User: The target is DNA-(apurinic or apyrimidinic site) lyase.

Target sequence: MELARFVSLFRGRKTPIKSALLNQKLLSGVGNIYADESLFRALVRPRRRAASMTRDQLGRLYQAVQEVLKEAIALGGSSISDYVDSDGEEGFFQLQHRVYGREGEPCLVCKAPVKRVVIAGRSAHYCPKCQK

Starting nanobody, numbered sequentially: EVQLVESGGGLVQPGGSLRLSCAASGGSFSTDVFGWFRQAPGKEREFVAAIFTLFSVEAYADSVKGRFTISADNSKNTAYLQMNSLKPEDTAVYYCAKARGGRYRDWGQGTLVTVSS

In silico complex, binder last:
């Protein structure tokens, strides 16, 4: 997917950027963990309205999504998933979390406590100092 | 129902090349993650390469970086693995897999690659 196509997915959308990233009609394969980790790298808060994102901000998010996914699938064969249940099915994507699941822990960059909020029924984790 | 059919395996000399194909039927090909895995006799299945076709993101195991290239052709619903500079240690059954929800859930039956002089 080209950057221009990615940018067009969010044009006019008034929902939080995290909700737009998780919208399976727009993007399959981006899960809750990967959305939080990508938004952290792009320095964007998960409640930020998708329509308020500038082209430059969406460009950084595009790159961050690619980097997170590349790291996750490069770890191959190991599993961590926000949908892992007790059934023994494991995901093949693994990522060392910078914000996901780290509410109250110090941000790895600036040491501010990581925050957790609920967006559309899902937890969202972010650094309130690094992400805007 | 998703079906994956691998092809292109065979016998090749060290230093040689092969191109594996994985034809997919069913599902949305342009938004999928496709992976190649391999299993040598007596060993566990190991990751080889993957592509997230929507973002054109590629990943490779360290053992194949620089020698193997994964690609996809959305018009043919087919993923490919170009294997160059093949070594005897690349001998294995190669499996194509398709991921859904961060897990490789659909698997092909495999194609044998033998690298031997």
């Amino acid at each position: 997917m080209e950057l221009a196509r990615f940018v067009s997915l969010f044009r006019g959308r008034k929902t939080p950027i995290k909700s737009a990233l998780l919208n399976q009609k727009l993007l399959s394969g981006v899960g809750n963990i990967y959305a939080d980790e990508s938004l952290f790298r792009a320095l964007v808060r998960p409640r930020r309205r998708a329509a308020s994102m500038t082209r430059d901000q969406l460009g950084r998010l595009y790159q961050a999504v690619q980097e997170v996914l590349k790291e996750a699938i490069a770890l191959g064969g190991s599993s961590i998933s926000d949908y892992v249940d007790s059934d023994g099915e494991e995901g093949f994507f693994q990522l060392q979390h910078r914000v996901y699941g780290r509410e109250g822990e110090p941000c790895l960059v600036c040491k501010a406590p990581v925050k957790r909020v609920v967006i559309a029924g899902r937890s969202a984790h972010y650094c309130p100092k690094c992400q805007k | 129902e998703v079906q994956l059919v691998e092809s292109g395996g065979g016998l090749v000399q060290p230093g040689g090349s092969l191109r594996l194909s994985c034809a997919a039927s069913g599902g949305s090909f342009s938004t999928d993650v496709f992976g190649w895995f391999r299993q040598a006799p007596g060993k566990e299945r190991e990751f080889v390469a993957a592509i997230f076709t929507l973002f054109s993101v590629e990943a490779y195991a360290d053992s194949v970086k620089g020698r193997f290239t994964i690609s996809a052709d959305n018009s043919k619903n087919t993923a490919y693995l170009q294997m160059n500079s093949l070594k005897p240690e690349d001998t294995a059954v190669y499996y194509c897999a398709k991921a859904r929800g961060g897990r490789y859930r659909d698997w092909g039956q495999g194609t044998l690659v033998t690298v031997s002089s």

Reply: All structures and outcomes here are model predictions, untested by experiment.

User: What do Val33Ala in the nanobody's CDR1 and Ser56Pro in CDR2 do?

Reply: Expected binding is about the same. Neither the start nor this mutant has a reliable pose, so there are no contacts to compare. The start remains the current lead.

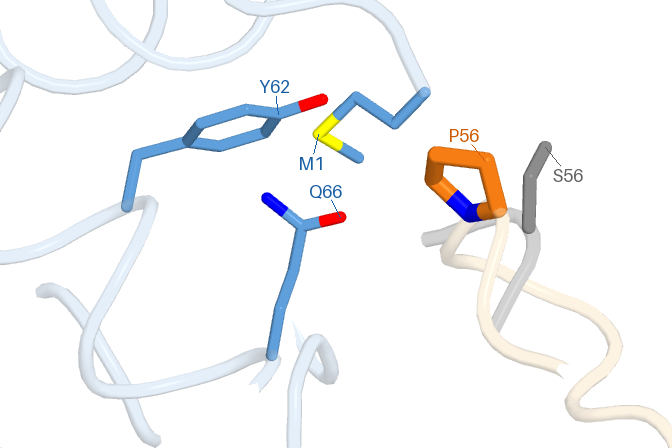
Ser56Pro near target Met1, Tyr62 and Gln66, with the old side chain gray, the new one orange and target residues blue. These views use one predicted model apiece and draw its polar contacts as dashes; the text goes by what most predictions agree on, which may be fewer bonds.

User: What about Phe52Val in CDR2 with Arg103Tyr in CDR3?

Reply: Predicted binding hardly changes. The nanobody's placement is still uncertain, and neither edit is kept.

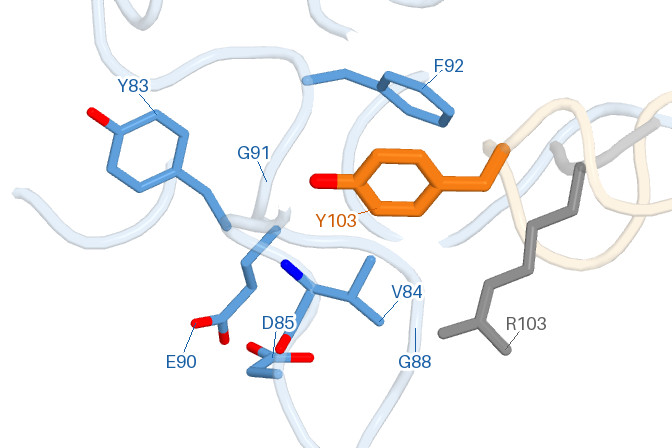
Arg103Tyr with target Tyr83, Glu90, Gly91 and Phe92.

User: And Phe34Tyr in CDR1 with Phe55Leu in CDR2?

Reply: This mutant is expected to be a comparable binder. It too lacks a dependable pose, so the start stays.

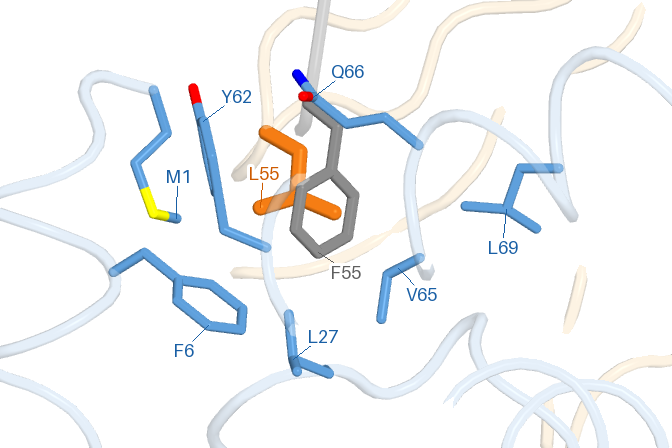
Phe55Leu with target Met1, Phe6, Leu27 and Leu69.

User: Suppose Phe55Leu is paired with Leu54Pro.

Reply: That is expected to be a stronger binder, and it becomes the current lead. A credible pose emerges, with Leu55 against the target's hydrophobic Met1 and Leu27, and Pro54 grazing target Met1 and Ser28. Proline may stiffen CDR2 into a suitable shape, though it is not tested alone.

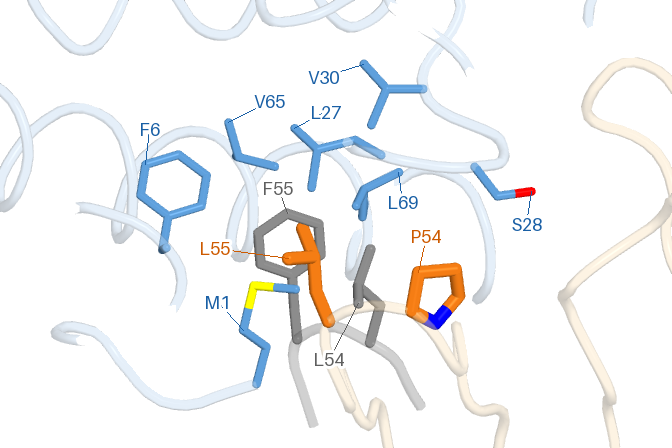
Leu54Pro and Phe55Leu with target Met1, Leu27 and Ser28.

User: How does Asp32Leu in CDR1 fare with Ala50Trp in CDR2?

Reply: A much weaker binder is expected, so both are dropped. In the current lead, Asp32 hydrogen-bonds to target Ser28 and Ala50 rests on target Ile73, while the mutant has no reliable pose. Leucine cannot make that bond and tryptophan may be too bulky, so either could be responsible.

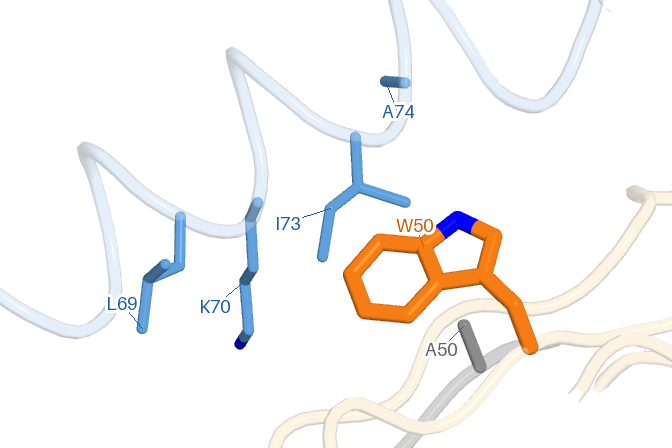
Ala50Trp with target Leu69, Lys70, Ile73 and Ala74.

User: What does Gly102Phe in CDR3 do?

Reply: It is expected to make a stronger binder and is carried forward. Glycine only brushes target Tyr34 and Gly91, whereas the ring lies against target Gly29, Tyr34, Leu69, Ala72 and Ile73, probably covering a hydrophobic patch that glycine leaves bare. The nanobody's Tyr104 also gains contact with target Gly77.

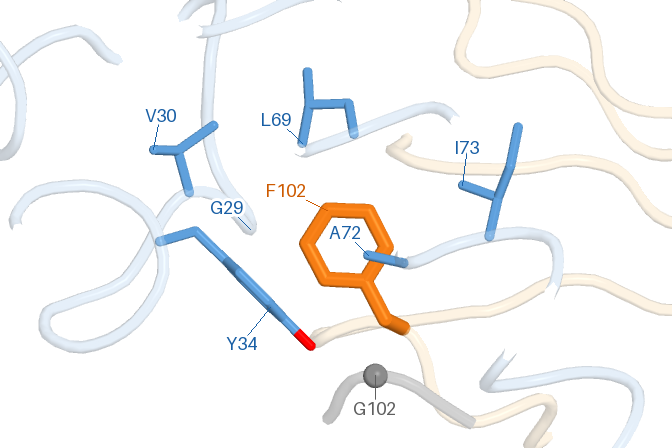
Gly102Phe with target Tyr34, Leu69, Ala72 and Ile73.

User: What if Phe34Tyr is combined with Phe102Gly?

Reply: This is expected to be a far weaker binder, and the current lead stands. The ring's packing disappears and the pose shifts, with Gly102 forming backbone hydrogen bonds to target Gly91 and Phe92. The nanobody's Asp32, Arg103 and Tyr104 lose contacts with target Ser28, Glu90 and Gly77, respectively. Nanobody position 34 makes no steady contact either way, so the missing ring is the likelier cause.

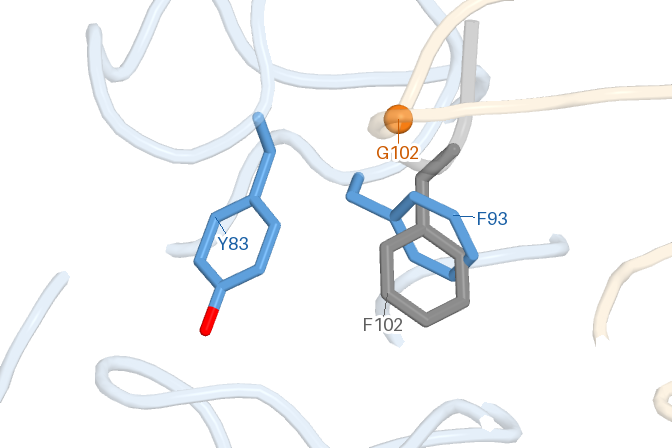
Phe102Gly with target Tyr83 and Phe93, the old binder overlaid on the new pose.

User: And Asp32Thr with Ile51Lys in CDR2?

Reply: The pair is expected to give a weaker binder and is set aside. Thr32 merely grazes target Ser28 where aspartate hydrogen-bonds, and Lys51 loses isoleucine's light touch on target Ile73. Some contacts form elsewhere, but the nanobody's Ala50, Leu55 and Phe102 come away from target Ile73, Met1 and Leu69, respectively, suggesting looser hydrophobic packing.

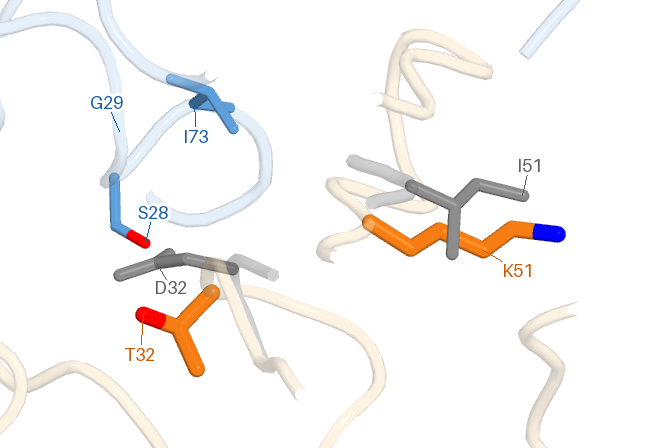
Asp32Thr and Ile51Lys with target Ser28, Gly29 and Ile73.

User: What about Ile51Leu, Pro54Asn and Glu58Gln in CDR2, plus Tyr104Arg in CDR3?

Reply: Expect a much weaker binder, with no dependable pose, so none is kept. In the current lead, Pro54 makes a backbone hydrogen bond with target Met1 and contacts target Leu26. Tyr104 covers target Gly76 and Gly77 and hydrogen-bonds to the backbone of target Ile73. Ile51 and Glu58 touch the target only lightly, making the proline and tyrosine the more plausible losses.

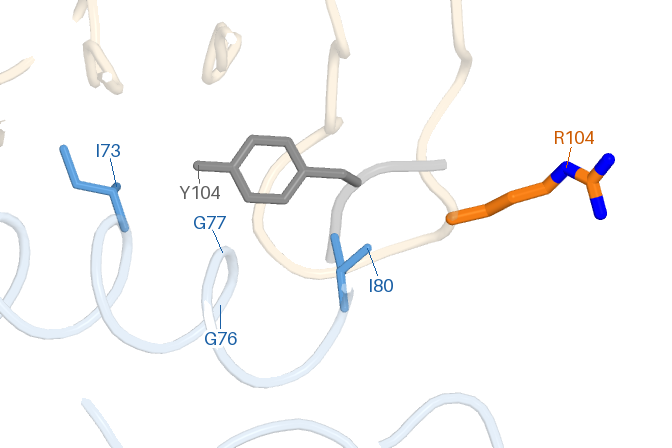
Tyr104Arg with target Ile73, Gly76 and Gly77, the mutant overlaid on the earlier pose.

User: How about Val33Asn with Tyr104Asn?

Reply: This mutant is expected to be a far weaker binder and is discarded. Its placement becomes uncertain. Small polar amides probably replace neither Val33's packing on target Ile73 nor Tyr104's cover over the target glycines, though the effects cannot be separated.

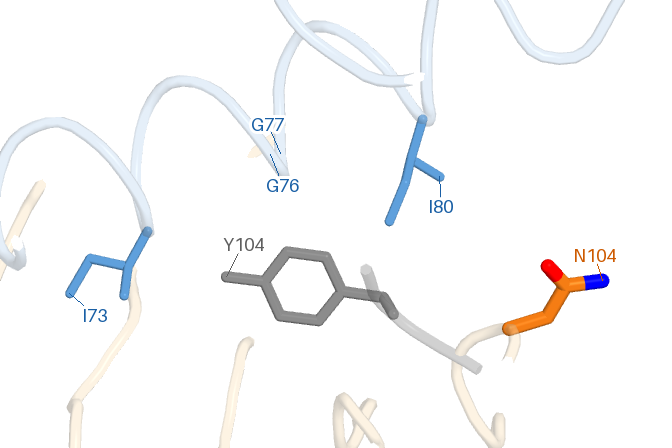
Tyr104Asn with target Ile73, Gly76 and Gly77, the mutant overlaid on the earlier pose.

User: What happens with Asp32Tyr, Phe52Tyr, Ala59Ser and Tyr104Phe together?

Reply: They are expected to give a stronger binder, which becomes the current lead. In CDR2, Tyr52 keeps phenylalanine's contact with target Leu69, trades target Leu27 for Ser28, and hydrogen-bonds to that serine's backbone. Ser59 sits on target Ile73 and Ala74, as alanine does.

Phe104 still covers the target glycines without tyrosine's hydrogen bond, and Tyr32 gives up aspartate's bond to target Ser28, so neither bond seems essential. A few contacts lapse elsewhere. Tyr52's new bond may explain the gain, but no edit is isolated.

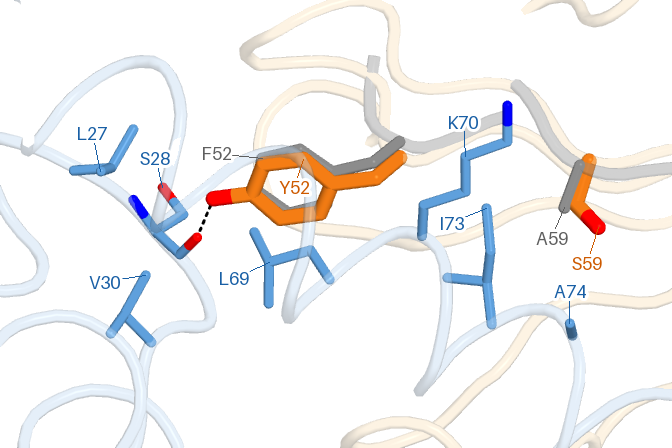
Phe52Tyr and Ala59Ser with target Ser28, Leu69, Ile73 and Ala74.

User: And Phe29Ser in CDR1 with Ala50Gly?

Reply: A stronger binder is expected, and both edits join the current lead. Nanobody position 29 has no steady contact before or after. Gly50 touches target Ile73 less than alanine does, while framework Phe47 gains contact with that isoleucine and the nanobody's Val33 loses it. Removing the methyl may let the surfaces settle differently, but the contacts give no clear explanation.

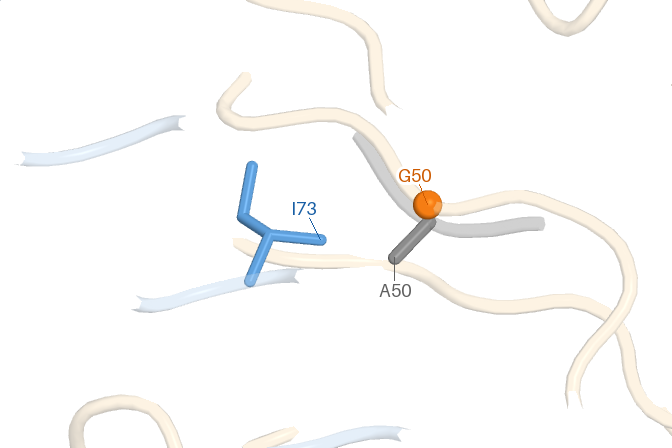
Ala50Gly with target Ile73.

User: What do Ser30Asp and Thr31Ile in CDR1 do?

Reply: Expected binding stays about level, and neither is adopted. These positions have no steady target contact in either form, which probably explains the indifference.

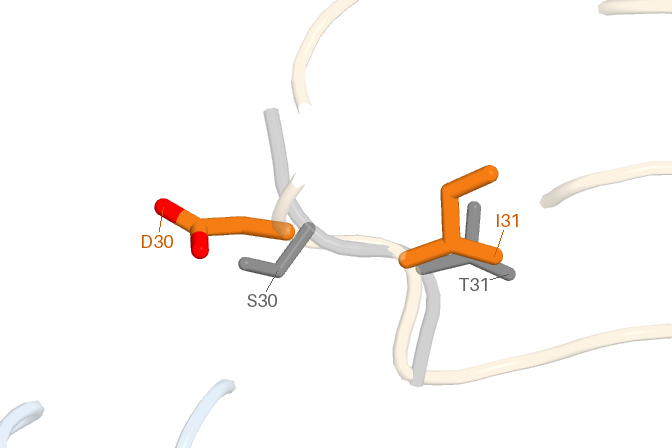
Ser30Asp and Thr31Ile, with no target residue close enough to be drawn.

User: What about Leu55Arg?

Reply: It is expected to be a much weaker binder, so leucine stays. Leu55 nestles against target Met1 and Leu27, whereas arginine leaves no reliable pose. A long, charged side chain probably suits that hydrophobic spot poorly.

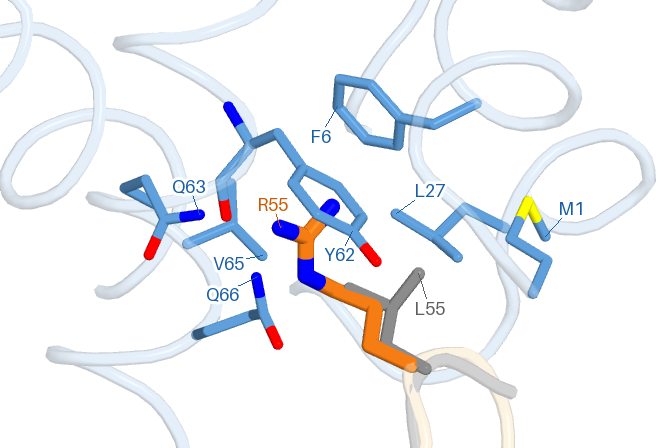
Leu55Arg with target Met1, Phe6 and Leu27, the mutant overlaid on the earlier pose.

User: And Tyr52Val?

Reply: A far weaker binder is expected, and tyrosine is retained. Valine touches target Gly29 and Ile73 but loses the hydrogen bond to target Ser28's backbone and the packing on target Leu69. CDR2 gains contacts with target Met1 and Lys70, while CDR3 loses those with target Gly91, Phe92 and Gly77. Tyrosine's reach seems to help seat both loops. Valine's earlier neutral showing comes from a design with no settled pose to lose.

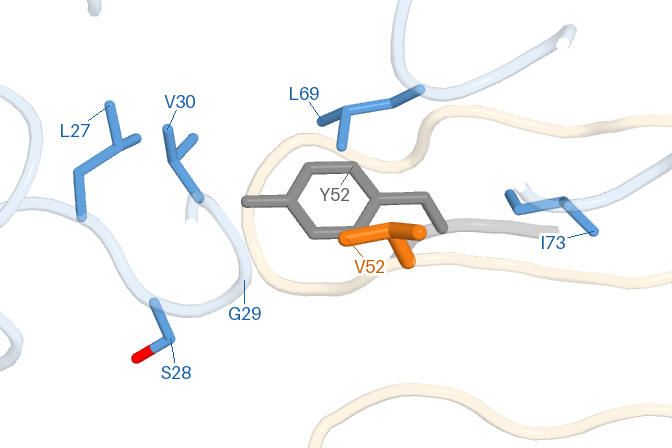
Tyr52Val with target Ser28, Gly29, Leu69 and Ile73.

User: How does Thr31Ile do with Arg105Ser in CDR3?

Reply: The mutant is expected to be a similar binder, so the current lead holds. Nanobody position 31 stays out of steady contact. Ser105 loses arginine's salt bridge to target Asp82, and the nanobody's Arg103 loses its hydrogen bond to target Gly91's backbone, apparently at little cost.

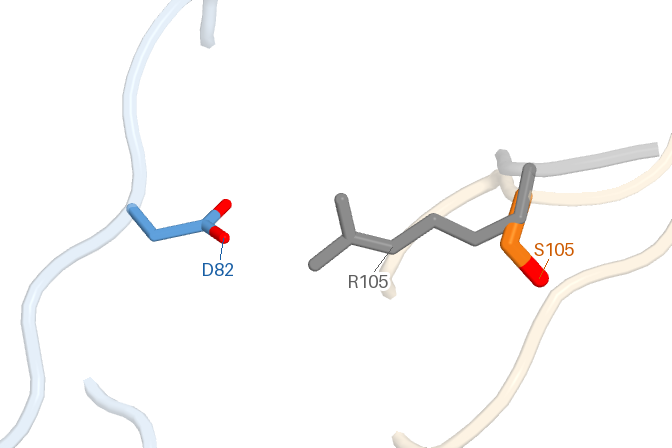
Arg105Ser with target Asp82.

User: And Ser30Asp with Arg105Ser?

Reply: Predicted binding is again about unchanged, and neither is kept. Nanobody position 30 still makes no steady contact. The bridge to target Asp82 goes, as do Arg103's contacts with target Gly91 and Phe92. Water may compete for these polar interactions, limiting their worth.

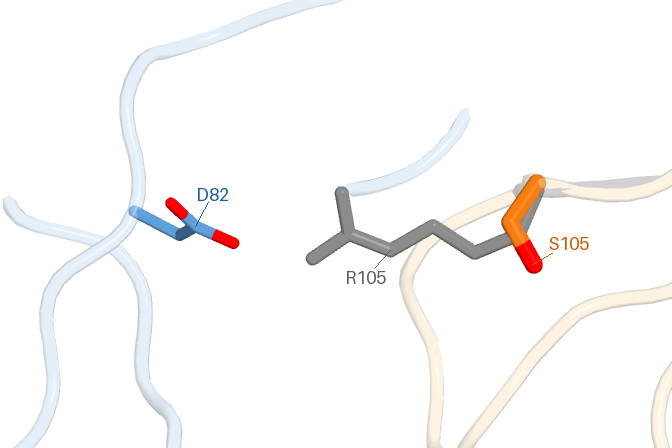
Arg105Ser with target Asp82.

User: Which design is best overall?

Reply: The current lead, carrying Phe29Ser, Asp32Tyr, Ala50Gly, Phe52Tyr, Leu54Pro, Phe55Leu, Ala59Ser, Gly102Phe and Tyr104Phe. It has a confidently modelled interface and is expected to be a far stronger binder than the start.

Its sequence: EVQLVESGGGLVQPGGSLRLSCAASGGSSSTYVFGWFRQAPGKEREFVAGIYTPLSVESYADSVKGRFTISADNSKNTAYLQMNSLKPEDTAVYYCAKARGFRFRDWGQGTLVTVSS

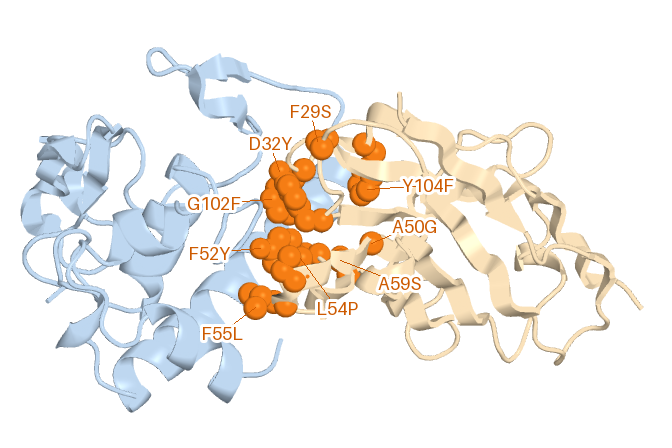
The whole final complex, with the target pale blue, the binder pale orange and side chains that differ from the start as orange spheres.

User: What does this target want from a binder?

Reply: The predictions favor mostly hydrophobic packing with a few backbone-directed hydrogen bonds. Single edits give the clearest support to three nanobody positions: an aromatic ring at 102 against target Tyr34, Leu69, Ala72 and Ile73; tyrosine at 52, reaching target Leu69 and Ser28's backbone; and leucine at 55 against target Met1 and Leu27.

Combined edits suggest proline at nanobody position 54, a tiny residue at 50, and a flat ring at 104 over target Gly76 and Gly77. In the final model, the nanobody's Tyr32 also meets target Ser28 and Gly29, its framework Phe37 and Phe47 touch target Gly77, and its Arg103 forms salt bridges with target Asp82 and Glu90. Nanobody positions 30, 31 and 105 appear tolerant.

The predictions argue against charge at nanobody position 55 and small side chains at 52 or 102, and less certainly against bulk at 50 or polar, nonaromatic residues at 104.